Substitutions in an antibody Fv directed at a helix-turn-helix DNA binding domain protein

Target sequence: MSETQWRLRDVDNRGPDGEPHEVTGAPKDLIAYLDGPVRRDLIGAQGAELLTQLIAACNDGDMATARTVGPKLSIYTEEVAP

Starting Fv, with each chain numbered sequentially: VH: DVQLQESGPSLVKPSQTLSLTCSVTGDSISFGLWSWIRKFPGNRLEYMGYVALKGRTYYNPSLKSRISITRDTSKNQYYLDLNSVTTEDTATYYCANGNLDYWGQGTLVTVSA VL: DIVLTQSPATLSVTPGNSVSLSCRASQSVSDYLHWYQQKSHESPRLLIKYASTLESGIPSRFRGRGRGTRFRLSINSVETEDFGMYFCQQDKKDPDTFGGGTKLEIK

Computed backbone of the complex, before any changes:
Amino acid sequence: MSETQWRLRDVDNRGPDGEPHEVTGAPKDLIAYLDGPVRRDLIGAQGAELLTQLIAACNDGDMATARTVGPKLSIYTEEVAP
Amino acid sequence: DVQLQESGPSLVKPSQTLSLTCSVTGDSISFGLWSWIRKFPGNRLEYMGYVALKGRTYYNPSLKSRISITRDTSKNQYYLDLNSVTTEDTATYYCANGNLDYWGQGTLVTVSA
Amino acid sequence: DIVLTQSPATLSVTPGNSVSLSCRASQSVSDYLHWYQQKSHESPRLLIKYASTLESGIPSRFRGRGRGTRFRLSINSVETEDFGMYFCQQDKKDPDTFGGGTKLEIK
């Protein structure tokens, strides 16, 4: 039952308190946010290939790729400590 | 390996605009966050803001409408403009990437009559 | 703004001894607290991200811990290259803020 948890932080999507948006969940659960309309508006066509790579990293549980690609889209991922 | 280098005048008169350039090598500024930070006399650091994908910006509210951060992706450079400076804007200005793990060497800008 | 208060302002130490530096936040920053070193005539250098994660290339004698409002940076067996300024920084909430720094100097 214990699954690896990732924390995704989107620095360019900020709430009214100035806090970047966060999503916590299994790597695959982060795809819903990444593939959602908010991120598509933020990146436009220029970032589409990078977003595809980041979604693939989430699907594969590949933190190394997520840490390399994510920041290019202002997205930062880390494993959540137990 | 990412390198950042600040350039611009070291002396600016009060009421003028402080303008600095950050030249980046080893990475493209088309993507990611590209920041400006300053360090006042007495070692106080202030995060000023960033420019990001599509030219999107964030500015520290303490700088209000005085600050502008822009970029020129064809030159791989981004810029700081700080309007209406006073002697309180005397500081060492740094450019840095979004993680703040790569910093320029810093440039001291003195605001004096 | 989230205020970060660092103490002590100055810490004098003989090389070989260990030290601990404090950073206290005016409200919770979770683990969004990072530590930097700045030596004379150099730019800041990231040491520790997310309170306790050692940045690549940083010696293991550096150790961070804490969560919420209270954080510490420990340096075991201080070396002469460690003298300089140490800053904490939070990016939990806009604007990013830095502590006032701790100067680590030779006793």

All structures were predicted, and effects on binding were computed from their interfaces rather than measured.

Trial 1 combined heavy A52N and light K93R. The alanine had grazed target D12 and S74, and the lysine had rested against target D17 and E19. The pair scored above the starting design and became the reference. N52 hydrogen-bonded to D12, and R93 formed salt bridges with D17 and E19, although heavy L53 left target I43. Either new hydrogen-bond donor could have suited these acidic loops.

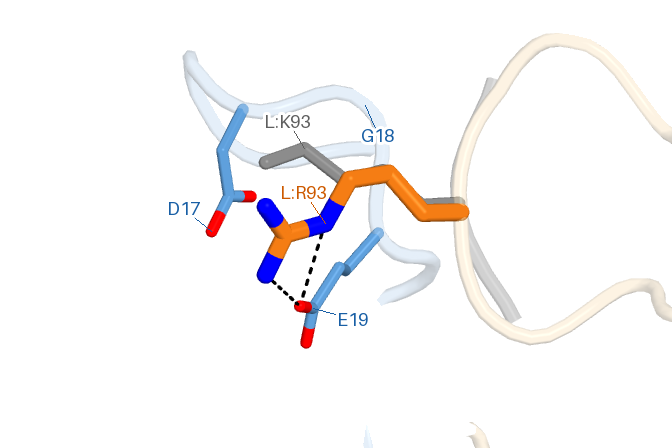
Light K93R with target D17, G18 and E19, showing the old side chain in gray, the new one in orange and target residues in blue. The close-ups each come from a single predicted structure, whose polar contacts are dashed; a bond that most other predictions lack is treated as absent in the text.

Trial 2 made light T53K, at a threonine with no stable target contact. It was predicted to be helpful and was carried forward. The lysine formed a salt bridge with target E78 and a hydrogen bond to the E79 backbone, which apparently outweighed the like charge of nearby target R67.

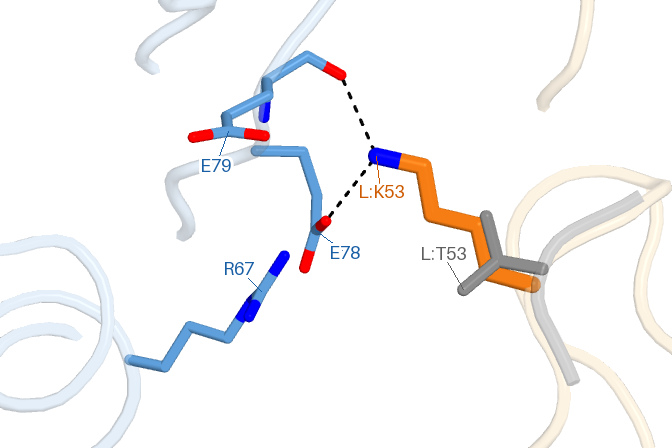
Light T53K with target R67, E78 and E79.

Trial 3 introduced heavy N52T, heavy R56Q and light Y32S. N52 had bonded to target D12, R56 had paired with target D41, and Y32 had lain against target R7, R9 and E22, hydrogen-bonding to R7 and E22. The calculation strongly disfavored the set. The pose shifted, S32 only brushed target R67 and E78, and light D31 lost its salt bridge to R7. T52 and Q56 both bonded to D12. Removal of the tyrosine ring was a plausible cause, but was not tested alone.

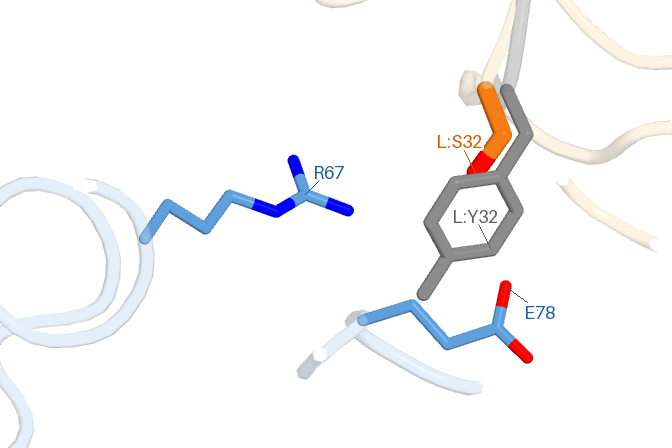
Light Y32S with target R67 and E78, the old binder being superimposed on the new pose.

Trial 4 joined heavy L53S with the light reversions K53T and R93K. The leucine had packed against target L73, while K53 and R93 had formed salt bridges with target E78 and E19, respectively. This variant scored below the reference. Neither S53 nor T53 held a contact, K93 scarcely reached E19, and heavy K54 lost its salt bridge to target D41. Both hydrophobic and charged losses may have contributed.

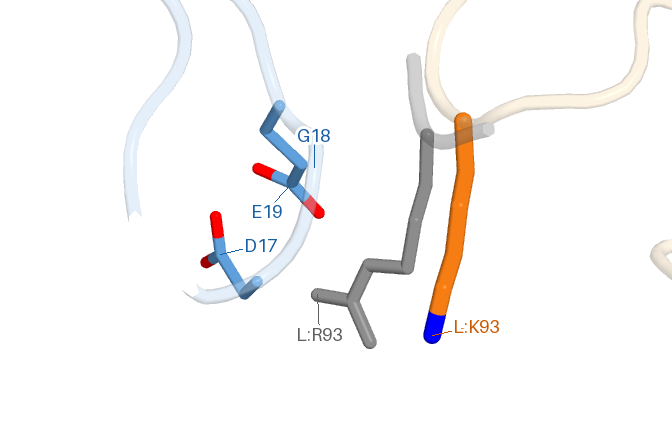
Light R93K with target D17, G18 and E19.

Trial 5 tested heavy L53S alone, replacing the leucine that met target L73. The substitution was expected to hurt. Serine made no lasting contact, and heavy K54 and R56 both lost their salt bridges to target D41. A bulky residue here probably supplied packing and also positioned the surrounding loop.

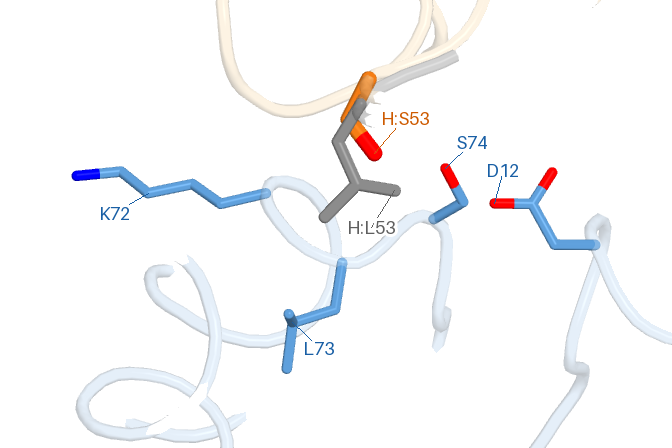
Heavy L53S with target D12, K72, L73 and S74.

Trial 6 paired light S30N and D94H. The serine had no persistent contact, whereas the aspartate had a salt bridge to target R14 and a backbone hydrogen bond to target G18. The result scored level with the reference, which was retained. N30 stayed free, while H94 packed against R14, hydrogen-bonded to it and kept the G18 bond. A negative charge at light 94 thus seemed dispensable.

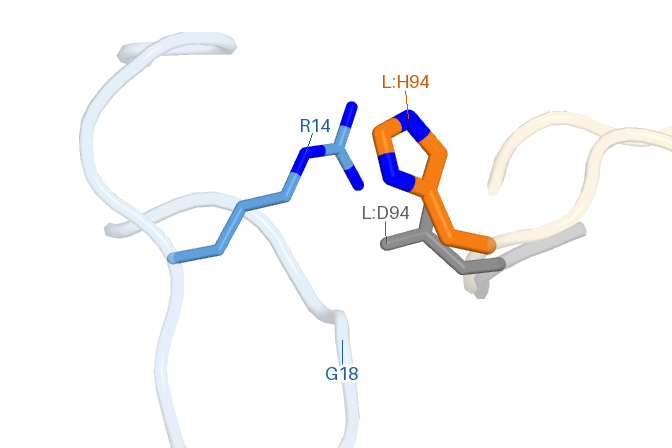
Light D94H with target R14 and G18.

Trial 7 made light S30P and Y32H, changing the same free serine and the tyrosine spanning target R7, R9 and E22. The pair was predicted to be harmful. P30 made no stable contact. H32 still met R9 and E22 but not R7, and light K92 lost its backbone hydrogen bond to R9. The smaller ring probably covered too little of this surface, although proline may also have disturbed the loop.

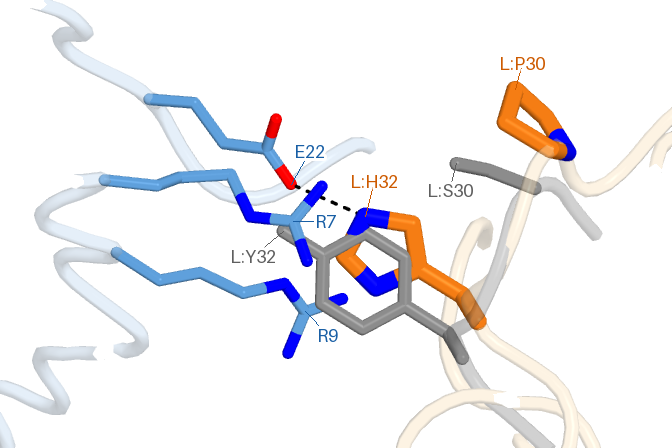
Light Y32H and S30P with target R7, R9 and E22.

Trial 8 combined heavy R56Y and light Y32N, replacing the arginine paired with target D41 and the tyrosine on target R7, R9 and E22. It scored far below the reference. Y56 found no steady partner, N32 only skimmed R9 and E22, and heavy L53 and K54 came away from target L73 and D41. Every variant lacking Y32 had fared worse, suggesting a need for its ring and hydroxyl, though each carried other substitutions.

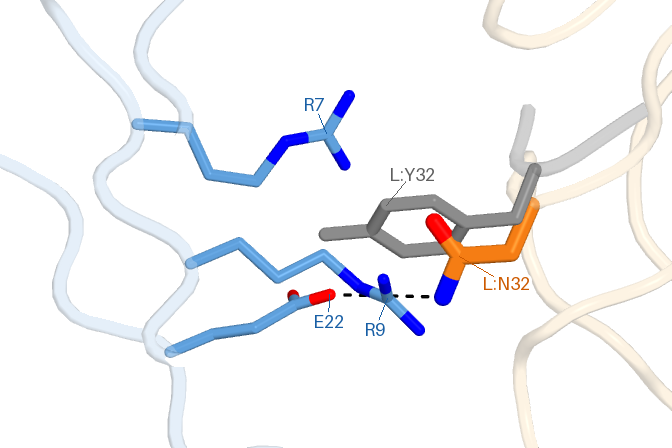
Light Y32N with target R7, R9 and E22.

Trial 9 introduced heavy L33Q with light D94W and D96L. L33 had packed against target V11 and S74, D94 had engaged target R14 and G18, and D96 had no stable contact. The calculation favored the combination, which became the reference. Q33 kept the packing, extended it to target Y76, and hydrogen-bonded to S74, Y76 and the target P71 backbone. W94 gave up the salt bridge but lay against R14 and G18 with the backbone bond intact, and L96 grazed R14. Heavy Y58 also reached target D12, while heavy R56 released D41. Glutamine's amide plausibly suited its partly polar site, but the gain could not be assigned to one substitution.

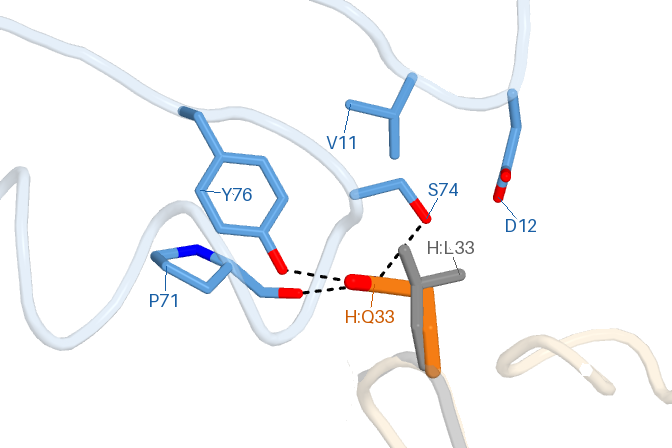
Heavy L33Q with target V11, D12, P71, S74 and Y76.

Trial 10 made heavy Q33K, L53S and K54S. Q33 had bonded to target P71, S74 and Y76, L53 had touched target L73, and K54 had contacted target I43 and paired with D41. The set was expected to hurt considerably. K33 packed against target V11 and Y76 without hydrogen bonds, S53 barely reached target K72, and S54 had no firm contact. Losses at all of these positions probably added up.

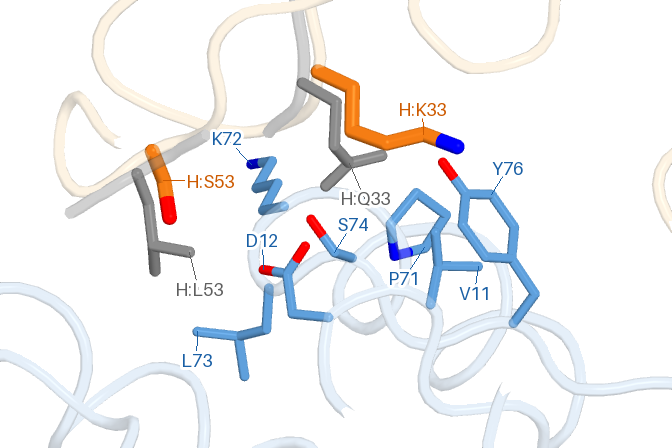
Heavy Q33K and L53S with target V11, D12, P71, K72, L73, S74 and Y76.

Trial 11 tested light R93K alone, at the arginine paired with target E19. It was predicted to be harmless but no improvement, and arginine stayed. Lysine preserved both the packing and the salt bridge, so either positive side chain appeared adequate. This hinted that heavy A52N had mattered more in trial 1, although the background had since changed.

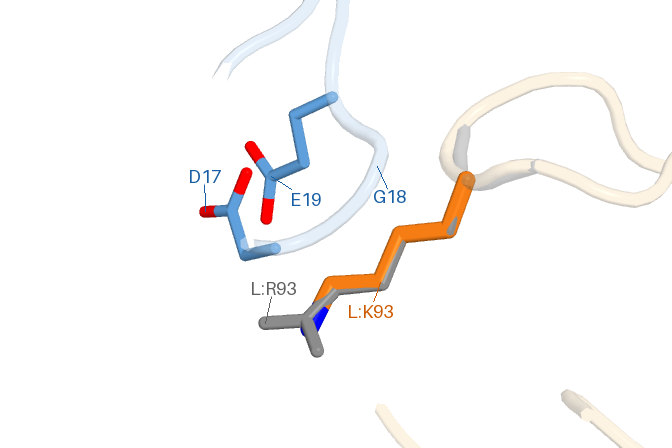
Light R93K with target D17, G18 and E19.

Trial 12 paired heavy L53Y and Y58N, whose original residues rested on target L73 and D12, respectively. The calculation showed no clear preference, and the reference stood. Y53 packed against L73 and bonded to its backbone, while N58 only brushed target R14. Heavy K54 and R56 gained salt bridges to D12, perhaps offsetting the loss of heavy Q33's bonds to target P71 and Y76.

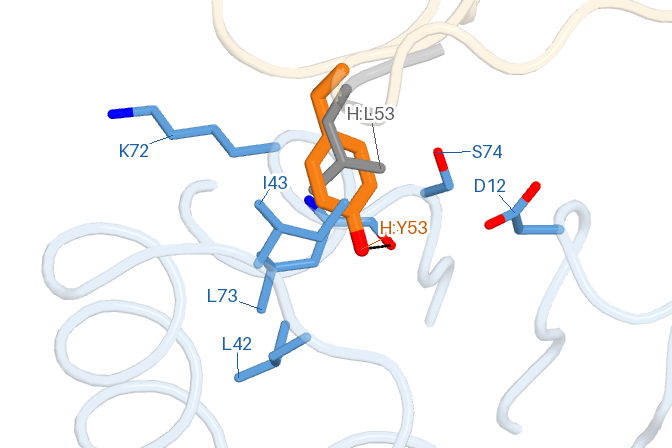
Heavy L53Y with target D12, L42, I43, K72, L73 and S74.

Trial 13 made heavy Y58K alone, replacing the ring that touched target D12. It scored about the same as the reference and was not adopted. Lysine lay against target R14 instead, and heavy Q33 again lost its bonds to target P71 and Y76. The contacts did not explain why this cost so little.

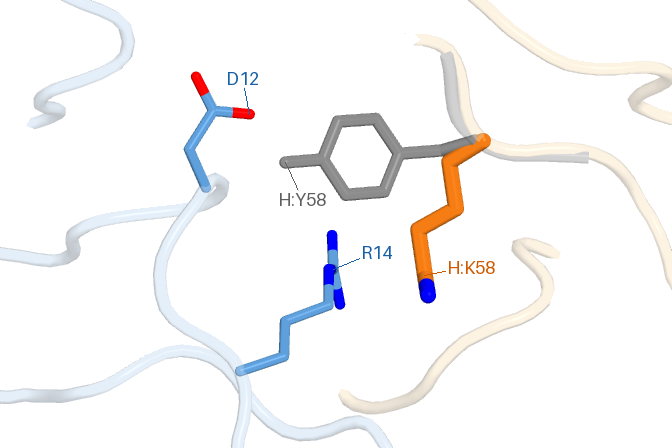
Heavy Y58K with target D12 and R14.

Trial 14 combined heavy F31H and L53G. The phenylalanine had covered target Q46, G47, L50 and K72, and the leucine had met target L73. The calculation disfavored the pair. H31 retained only K72, and G53 held no contact. Reduced hydrophobic packing against these helical residues was the likely reason, consistent with heavy L53S.

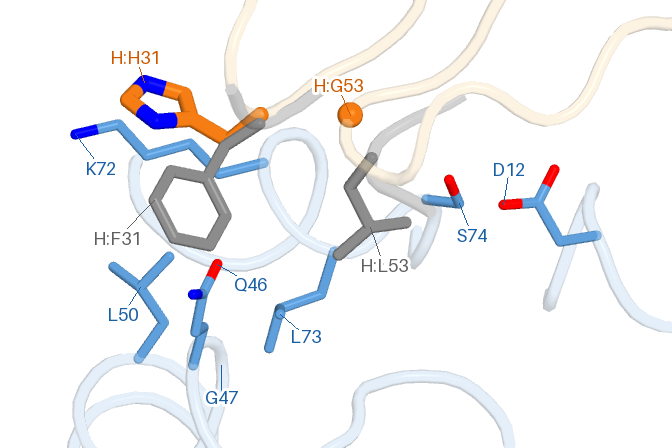
Heavy F31H and L53G with target D12, Q46, G47, L50, K72, L73 and S74.

Trial 15 introduced heavy K54G, heavy N99T and light W94Y. K54 had engaged target D41 and I43, N99 had grazed target Y76, and W94 had lain against target R14 and G18. The variant scored below the reference. T99 packed against Y76, and Y94 met target V11, R14 and P20 while keeping the G18 backbone bond. G54, however, only skimmed target Q46, and heavy Q33 lost its bonds to target P71 and S74. Removing the lysine's charge and reach may have outweighed the new packing.

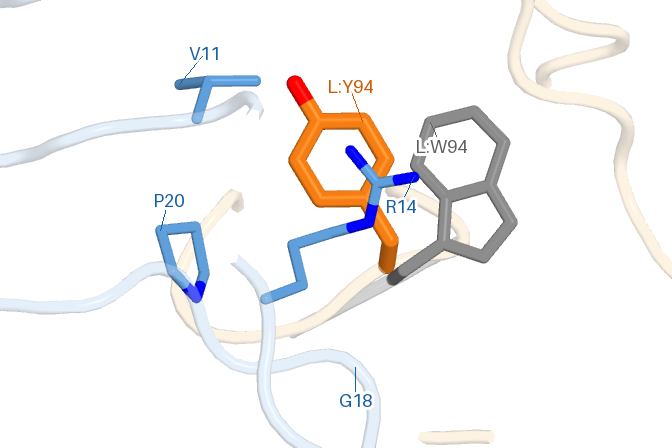
Light W94Y with target V11, R14, G18 and P20.

The best design was that of trial 9, carrying heavy L33Q and A52N and light T53K, K93R, D94W and D96L. It scored far above the starting design, with a confidently predicted interface.

Final Fv: VH: DVQLQESGPSLVKPSQTLSLTCSVTGDSISFGQWSWIRKFPGNRLEYMGYVNLKGRTYYNPSLKSRISITRDTSKNQYYLDLNSVTTEDTATYYCANGNLDYWGQGTLVTVSA VL: DIVLTQSPATLSVTPGNSVSLSCRASQSVSDYLHWYQQKSHESPRLLIKYASKLESGIPSRFRGRGRGTRFRLSINSVETEDFGMYFCQQDKRWPLTFGGGTKLEIK

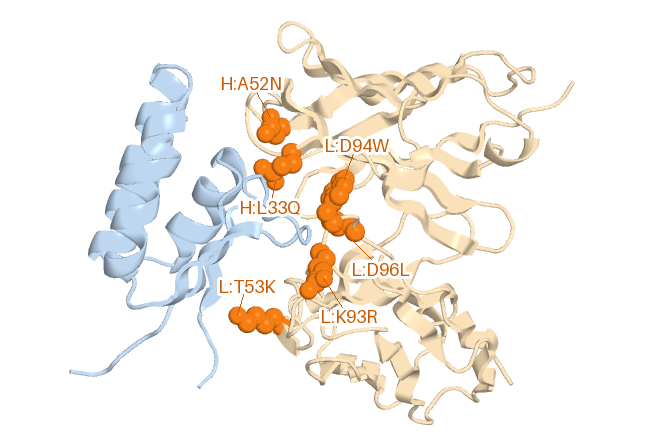
The final complex, with the target in pale blue, the binder in pale orange and side chains differing from the start as orange spheres.

Overall, the predictions favored positive side chains facing the target's acidic residues: lysine at light 53 for E78, arginine or lysine at light 93 for E19, and lysine at heavy 54 for D41. Light D31 and D91 complemented target R7 and R9. The preferred designs kept tyrosine at light 32 across R7, R9 and E22, phenylalanine at heavy 31 against Q46 and L50, and a bulky residue, leucine or tyrosine, at heavy 53 against L73. Neutral hydrogen-bonding residues suited heavy 33, with glutamine near S74 and Y76, and heavy 52, with asparagine near D12. Light 94 needed no negative charge, and heavy 58 tolerated change. The calculations argued against small residues at heavy 53 and, from combined substitutions only, against shortening heavy K54 or replacing heavy F31 or light Y32.